Recognition of the shell protein CsoS4A by a nanobody

An exposed protein strand poses a double chemical problem: its backbone needs precisely placed hydrogen-bond partners, while its side chains need neighbours of suitable shape and polarity. On the carboxysome shell vertex protein CsoS4A of Halothiobacillus neapolitanus, such a strand runs toward the C-terminus, mixing hydrophobic, acidic and amide groups. All structures and binding outcomes described here were computed, not measured, and may be mistaken.

Target sequence: MKIMQVEKTLVSTNRIADMGHKPLLVVWEKPGAPRQVAVDAIGCIPGDWVLCVGSSAAREAAGSKSYPSDLTIIGIIDQWNGE

Starting nanobody: QLQLVESGGGLVQAGGSLRLSCTASGSTDLMGWFRQGPGKEREFVASIFVSSGNTYYADSVKGRFTISRDNAKNTLYLQMNSLKSEDTAVYYCAAATAIRLHYFSLHWGKGTRVTVSS

Predicted structure:
Amino acid sequence: MKIMQVEKTLVSTNRIADMGHKPLLVVWEKPGAPRQVAVDAIGCIPGDWVLCVGSSAAREAAGSKSYPSDLTIIGIIDQWNGE
Amino acid sequence: QLQLVESGGGLVQAGGSLRLSCTASGSTDLMGWFRQGPGKEREFVASIFVSSGNTYYADSVKGRFTISRDNAKNTLYLQMNSLKSEDTAVYYCAAATAIRLHYFSLHWGKGTRVTVSS
Repeated sequence: MKIMQVEKTLVSTNRIADMGHKPLLVVWEKPGAPRQVAVDAIGCIPGDWVLCVGSSAAREAAGSKSYPSDLTIIGIIDQWNGE
Repeated sequence: QLQLVESGGGLVQAGGSLRLSCTASGSTDLMGWFRQGPGKEREFVASIFVSSGNTYYADSVKGRFTISRDNAKNTLYLQMNSLKSEDTAVYYCAAATAIRLHYFSLHWGKGTRVTVSS
């Protein structure tokens, strides 16, 4: 589980044929942190804080190059409690 | 409000083991551990989905740390083995509780300090 913020939609004309048509979003742990790509399974917008999980299959596909792990957004954080 | 109480932090020598606990005062859907080292940003350590028992780990702790949960006690555990000096941090328990479809309320504990000495 990672907590990330949606920066923007990832716009690309070159998609891998097997990825389907789910939106890809650029996310980061905070503004200015290294950017990662996450699959939006739920309909997020820029500025949303989201819960993400990694995919083992996506990590294996990228493993020969040691690129960022793929993330899937599973929920939006609506309320923040505690420190 | 959901309360999370961590315990089990302390001083341990490198190569040693420590088990952290976090007791939740109510229902949760996802639980996890985060840590913040001196001068560092808070980072993800491990998480567990309560209903399925599925677990996820940061690459830096895979094979050394094990997250688990006792559903009867509503208590989250982190078994930390083969501890290294870079594991020195305040460890925070976190819980996400669904408030409606796809929307969560996030809750944090106060943290428990772990110091790994060489």

Numbering is sequential along each chain and follows no antibody scheme. At the start, binder residues H102, F104, L106 and W108, in and just beyond the CDR3 loop, paired backbone to backbone with the target strand from I76 to N81. Binder F49 lay against target V53 and I74, while binder E41 and R100 formed salt bridges with target K30 and D78. Each step mutated the template, the best design so far, and was compared with it. Mutations were carried forward only when they raised the ranking.

The first step, I99K/H102R, changed CDR3, where I99 touched target D78 and Q79 and H102 rested on target I42. The variant ranked lower, and the model could not place it with confidence. Adding positive charge near an aspartate apparently did not make up for the packing of the original side chains.

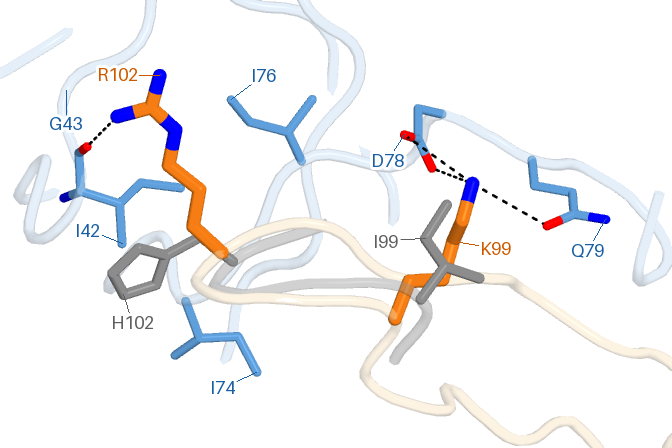
I99K/H102R near target I42, I76, D78 and Q79, with old side chains gray, new ones orange and target residues blue. The close-ups each come from a single predicted structure, whose polar contacts are dashed; a bond that most other predictions lack is treated as absent in the text.

I99L/Y103H revisited I99 and also replaced Y103, which lay across target I76 and D78. This design ranked higher and became the template. L99 kept the contacts of isoleucine, while H103 preserved the tyrosine's packing and added a hydrogen bond to target D78. That bond is a plausible source of the gain, although neither mutation was tested alone.

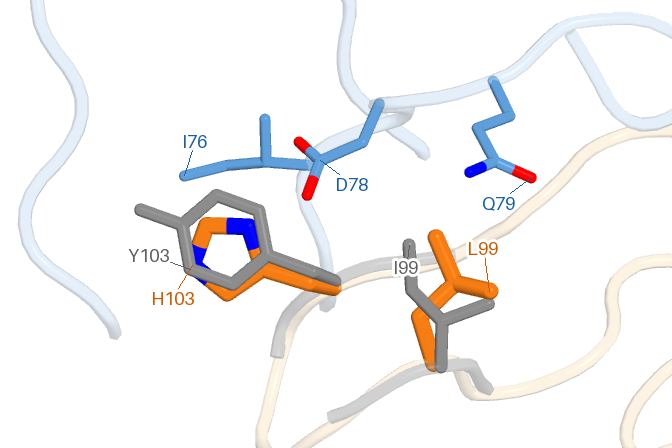
I99L/Y103H beside target I76, D78 and Q79.

D29N/S51G altered residues in CDR1 and CDR2 that had no lasting contact with the target. By the model, the result was less likely to bind. No reliable pose emerged, and the contacts offered no explanation.

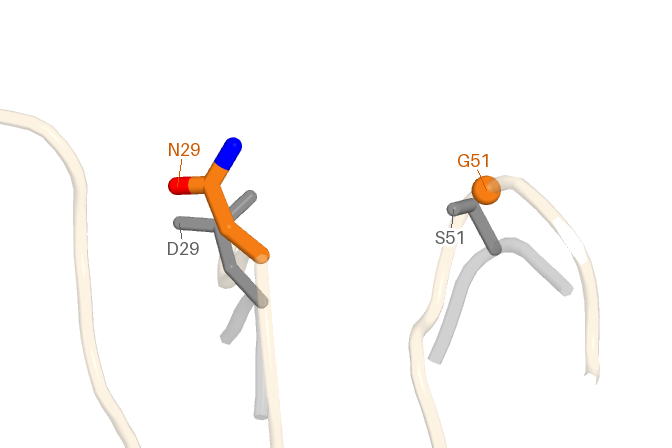
D29N/S51G, with no target residue near enough to draw.

In L30I/S105Q, the original leucine touched target M1, and the serine only grazed target Q79 and G82. The pair ranked lower. I30 still met M1, and Q105 hydrogen-bonded to target Q79 and N81, but binder R100 lost its salt bridge and W108 lost a hydrogen bond to target N81. The longer amide may have made its bonds at its neighbours' expense.

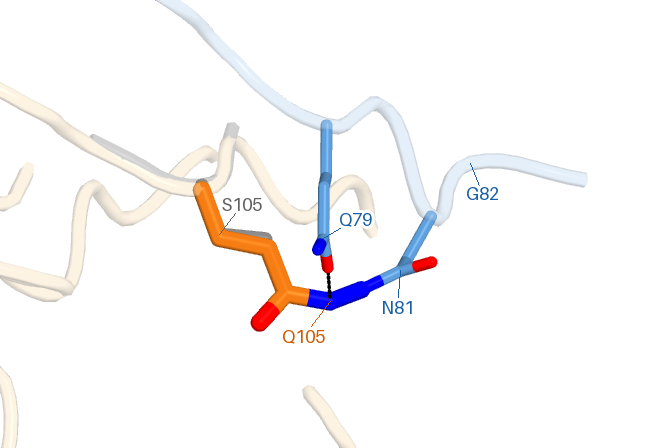
S105Q with target Q79, N81 and G82.

S52T/R100S combined a change at S52, which had no steady partner, with removal of the arginine paired with target D78. The ranking fell. Neither new residue held a contact, and hydrogen bonds gained elsewhere seemingly did not compensate for the missing charge pair.

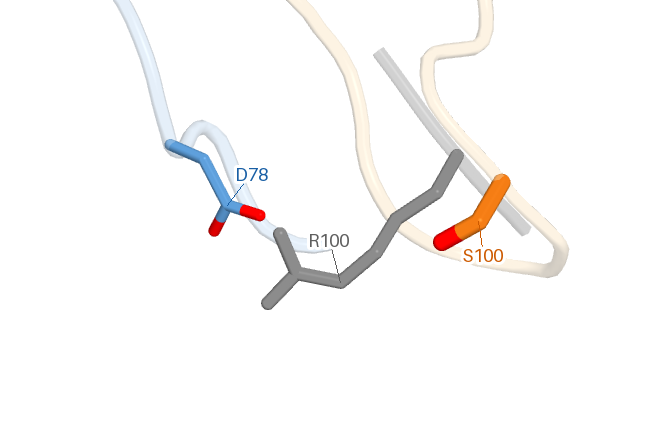
R100S and target D78.

Next came Y56M/F104N. Binder Y56 merely brushed target M1 and G54, whereas F104 packed against target L51 and G75 and bonded to the backbone of I76 and D78. The model judged this variant far less likely to bind and found no convincing pose. Putting a small polar amide in place of a phenyl ring probably stripped hydrophobic support from the paired strands, though Y56M may have contributed.

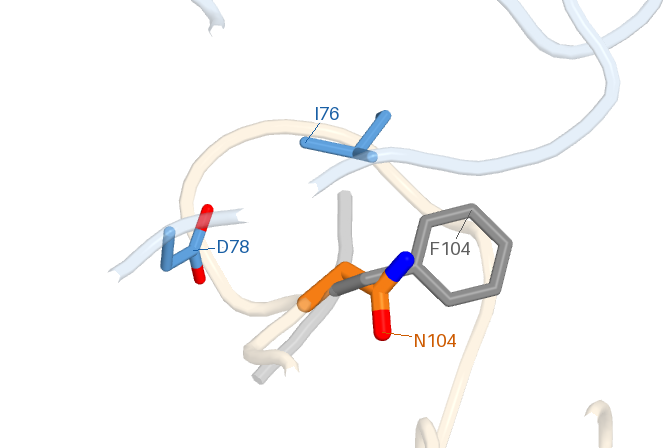
F104N near target I76 and D78.

F104K/L106Q replaced the same phenylalanine along with L106, which nestled among target I3, I77 and W80. It ranked far lower, with no dependable placement on the target. Lysine and glutamine can make the same backbone bonds as the residues they replaced, so the likely difficulty was burying their polar ends against nonpolar surface.

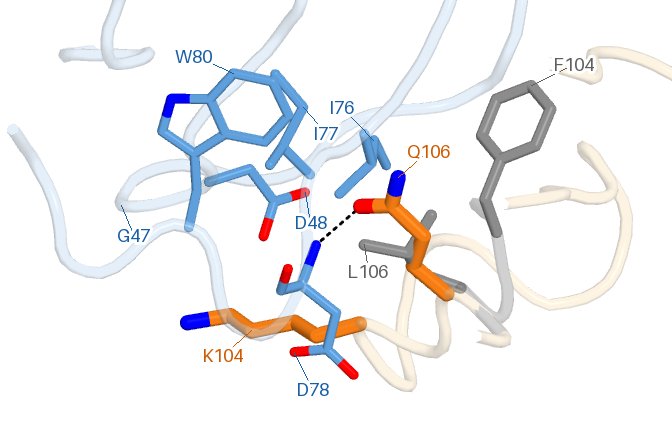
F104K/L106Q with target I76, I77, D78 and W80.

A96L/H102I enlarged an alanine that just reached target L51 and exchanged the histidine lying on target I42. Predicted binding became far less likely, and the geometry of the complex was uncertain. Hydrophobicity alone seemed insufficient at these positions, but the two effects could not be separated.

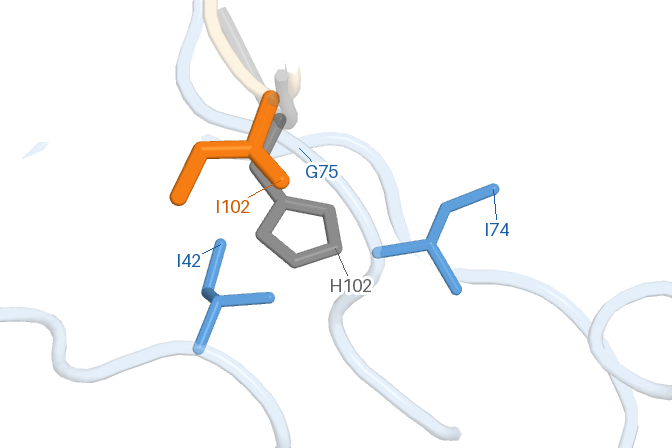
H102I beside target I42, I74 and G75.

L30I/S51G recombined two earlier mutations, one at the contact with target M1 and one at a serine with no steady partner. The design ranked slightly higher, and both were kept. I30 touched M1 as leucine had, and G51 remained free of the target, leaving the small gain unexplained. In hindsight, D29N and S105Q were the likelier liabilities in the earlier pairs.

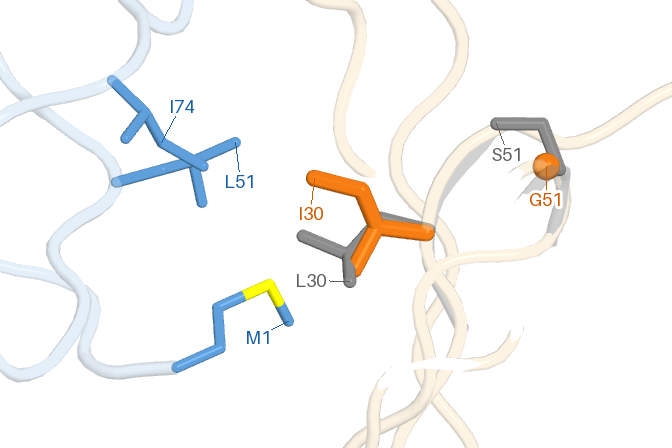
L30I/S51G with target M1, L51 and I74.

H103F/H107L exchanged two binder histidines: H103, packed against target I76 and hydrogen-bonded to D78, and H107, resting on target N81. This variant fell far below the template and could not be positioned reliably. Phenylalanine cannot donate the side-chain bond to D78, and leucine offers an amide no polar partner, so either loss could have mattered.

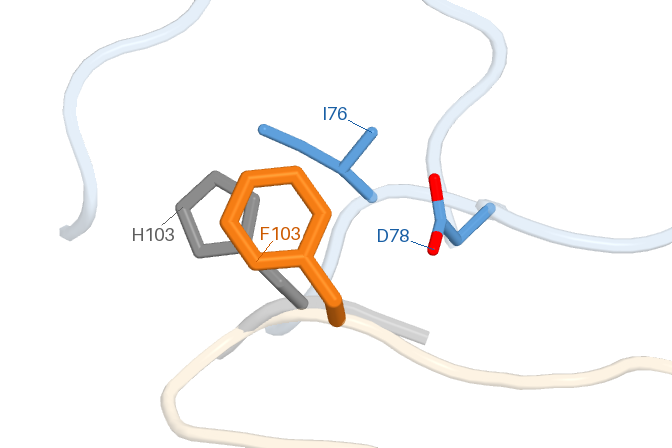
H103F against target I76 and D78.

A96P/H103Y put proline at the alanine bordering target L51 and returned tyrosine to the position beside target I76 and D78. The model rated it far less likely to bind, giving no trustworthy pose. Since tyrosine had been accommodated in the starting design, suspicion fell mainly on proline, which lacks a backbone NH and could have distorted the base of CDR3.

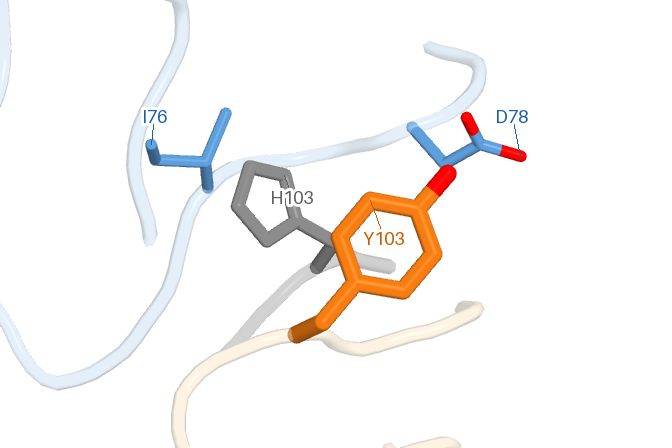
H103Y against target I76 and D78.

A96F/H102W introduced large aromatic groups at the alanine near target L51 and the histidine on target I42. The ranking was essentially unchanged, so the template stayed. W102 kept the I42 contact and the backbone bond to target I76, suggesting that a flat ring suited this position. F96 reached target L51 and I77, but binder I30 and F34 lost hold of target M1, so gains and losses may have cancelled.

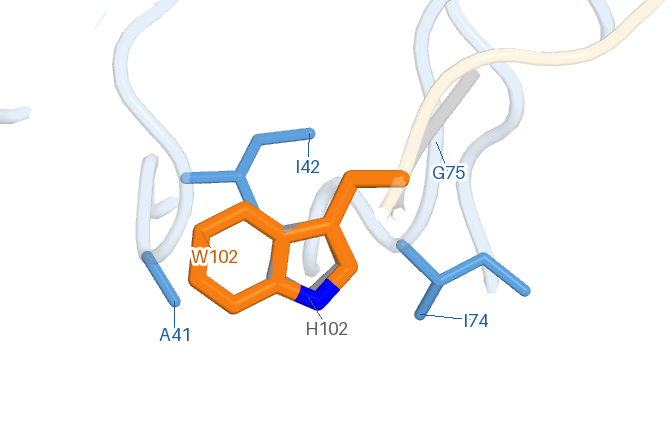
H102W among target A41, I42, I74 and G75.

F49W/R100H changed the phenylalanine covering target V53 and I74, together with an arginine that had no steady contact in this template. It ranked lower. W49 retained I74 but lost V53, and H100 found no partner. The larger ring may have fitted the patch poorly, and histidine would be less able to restore a salt bridge to target D78.

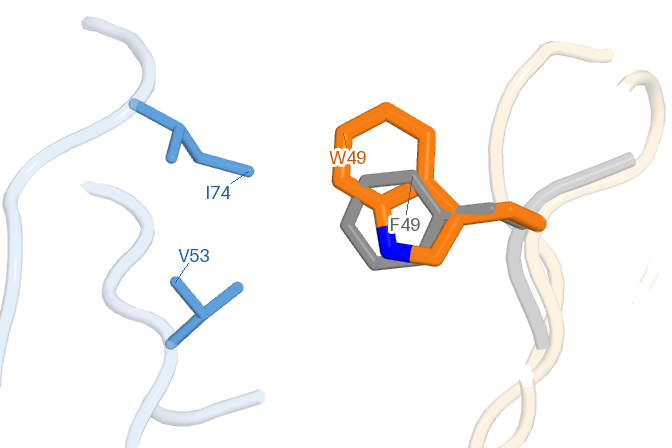
F49W beside target V53 and I74.

In H102I/S105N, the outgoing histidine lay on target I42 and the serine hydrogen-bonded to target N81. Binding was far less likely by the model, which settled on no clear pose. Both variants containing I102 had now fared badly, consistent with a preference for a ring there, although each carried a second mutation.

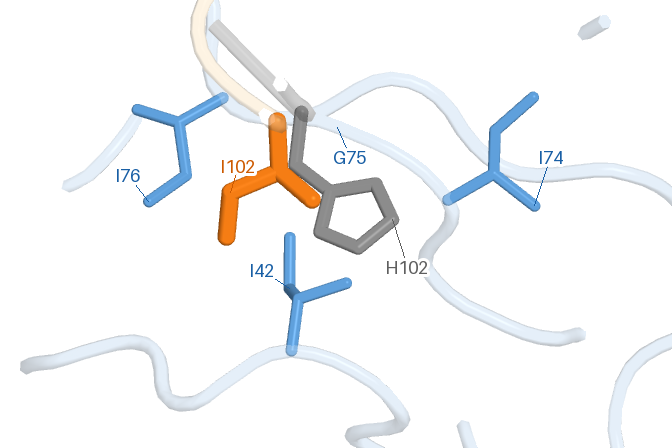
H102I with target I42, I74, G75 and I76.

F49M/H107Y replaced the ring over target V53 and I74 and the histidine against target N81. The variant ranked higher and was adopted. M49 touched only I74, Y107 stayed on N81, and new hydrogen bonds joined binder S105 to target Q79 and the backbone of binder L106 to target N81. A flexible methionine may have let the strands settle together, though the tyrosine could also have helped.

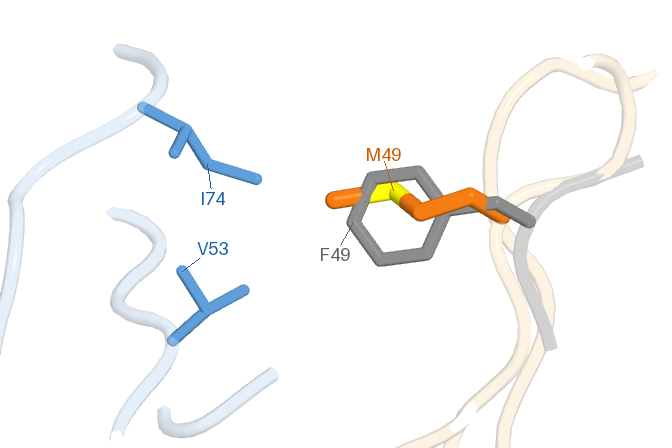
F49M beside target V53 and I74.

N54I/Y107H changed a CDR2 asparagine with no steady contact and reversed the mutation next to target N81. By the model, this design was more likely to bind, and it became the template. H107 packed on N81 as before, I54 made no lasting contact, and binder M49 now reached target V53 as well as I74. The benefit may have been indirect, since the contacts of the mutated residues did not explain it.

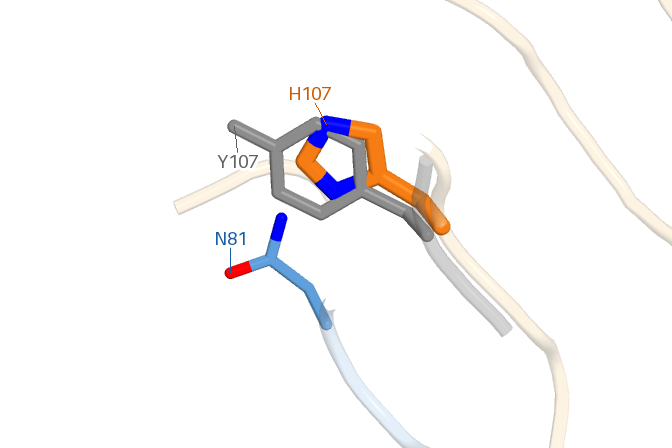
Y107H next to target N81.

M49F/A98L restored phenylalanine where methionine covered target V53 and I74, and enlarged a CDR3 alanine that had no steady partner. It ranked far lower. F49 touched the same residues and L98 held no contact, but binder Y56 left target V53, A96 left target M1, and R100 lost its salt bridge to target D78. Added bulk at either position may have shifted the surrounding interface.

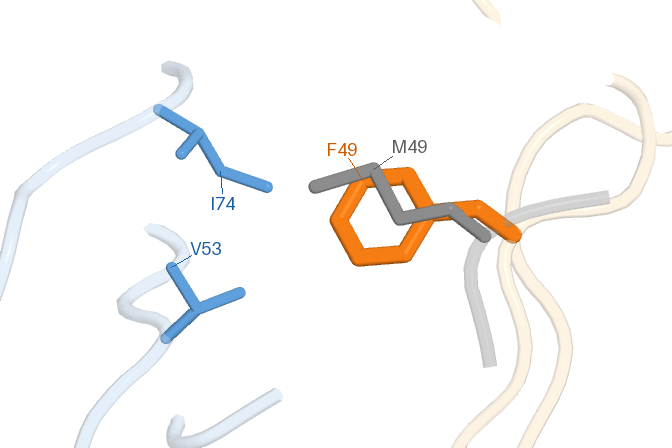
M49F beside target V53 and I74.

A94I/L106Y enlarged an alanine skimming target M1 and the leucine seated among target I3, I77 and W80. The model found the variant far less likely to bind. I94 packed on M1, and Y106 added target M1 and L51 to the leucine's partners. However, a hydrogen bond from its backbone to target N81 disappeared, as did the salt bridge from binder E41 to target K30 and the packing of binder F34 and F44 on target I3 and K2. The larger side chains perhaps propped the framework away from the target.

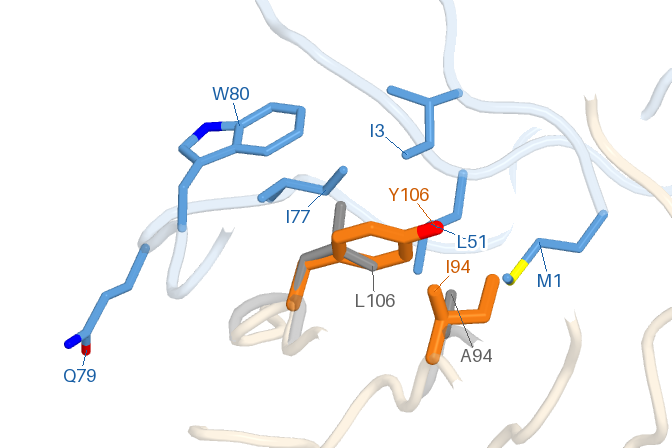
A94I/L106Y among target M1, I3, L51, I77 and W80.

The best design overall was the one produced by the N54I/Y107H step, carrying L30I/F49M/S51G/N54I/I99L/Y103H relative to the start. It ranked far higher than the starting nanobody, and its interface was predicted with moderate confidence.

Final sequence: QLQLVESGGGLVQAGGSLRLSCTASGSTDIMGWFRQGPGKEREFVASIMVGSGITYYADSVKGRFTISRDNAKNTLYLQMNSLKSEDTAVYYCAAATALRLHHFSLHWGKGTRVTVSS

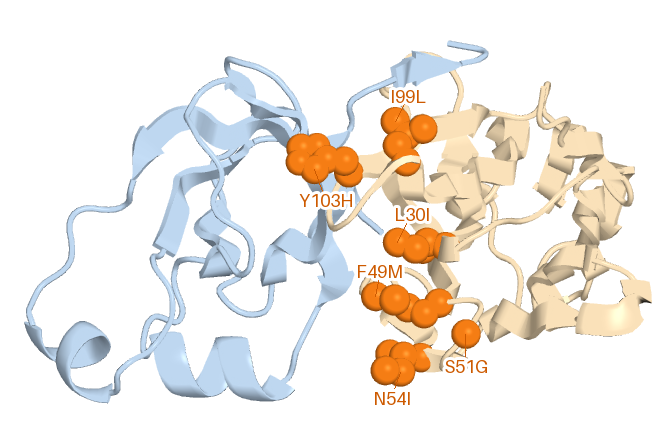
The whole final complex, with the target pale blue, the binder pale orange and side chains that differ from the start as orange spheres.

The predictions favored a binder that paired its backbone with target I76 to N81 through positions 102, 104, 106 and 108, and supported that pairing with fitted side chains. These were a ring at 102 against target I42, phenylalanine at 104 over target L51 and G75, leucine at 106 among target I3, I77 and W80, and the untested W108 on target I3. The strand's polar groups were best served by binder H103 and R100 at target D78, and by a small serine at 105 and histidine or tyrosine at 107 near target N81. Beyond the strand, the higher-ranked designs placed a flexible methionine at 49 by target V53 and I74, and the best retained framework contacts with the target's N-terminus and K30.

The predictions disfavored variants with polar replacements at binder 104 or 106, isoleucine or arginine at 102, amides at 105, proline at 96, or extra bulk at 94 and 106 together. Because mutations came in pairs, these preferences remain inferences. Several variants gained contacts in one place, lost established ones in another, and ranked no higher for the exchange.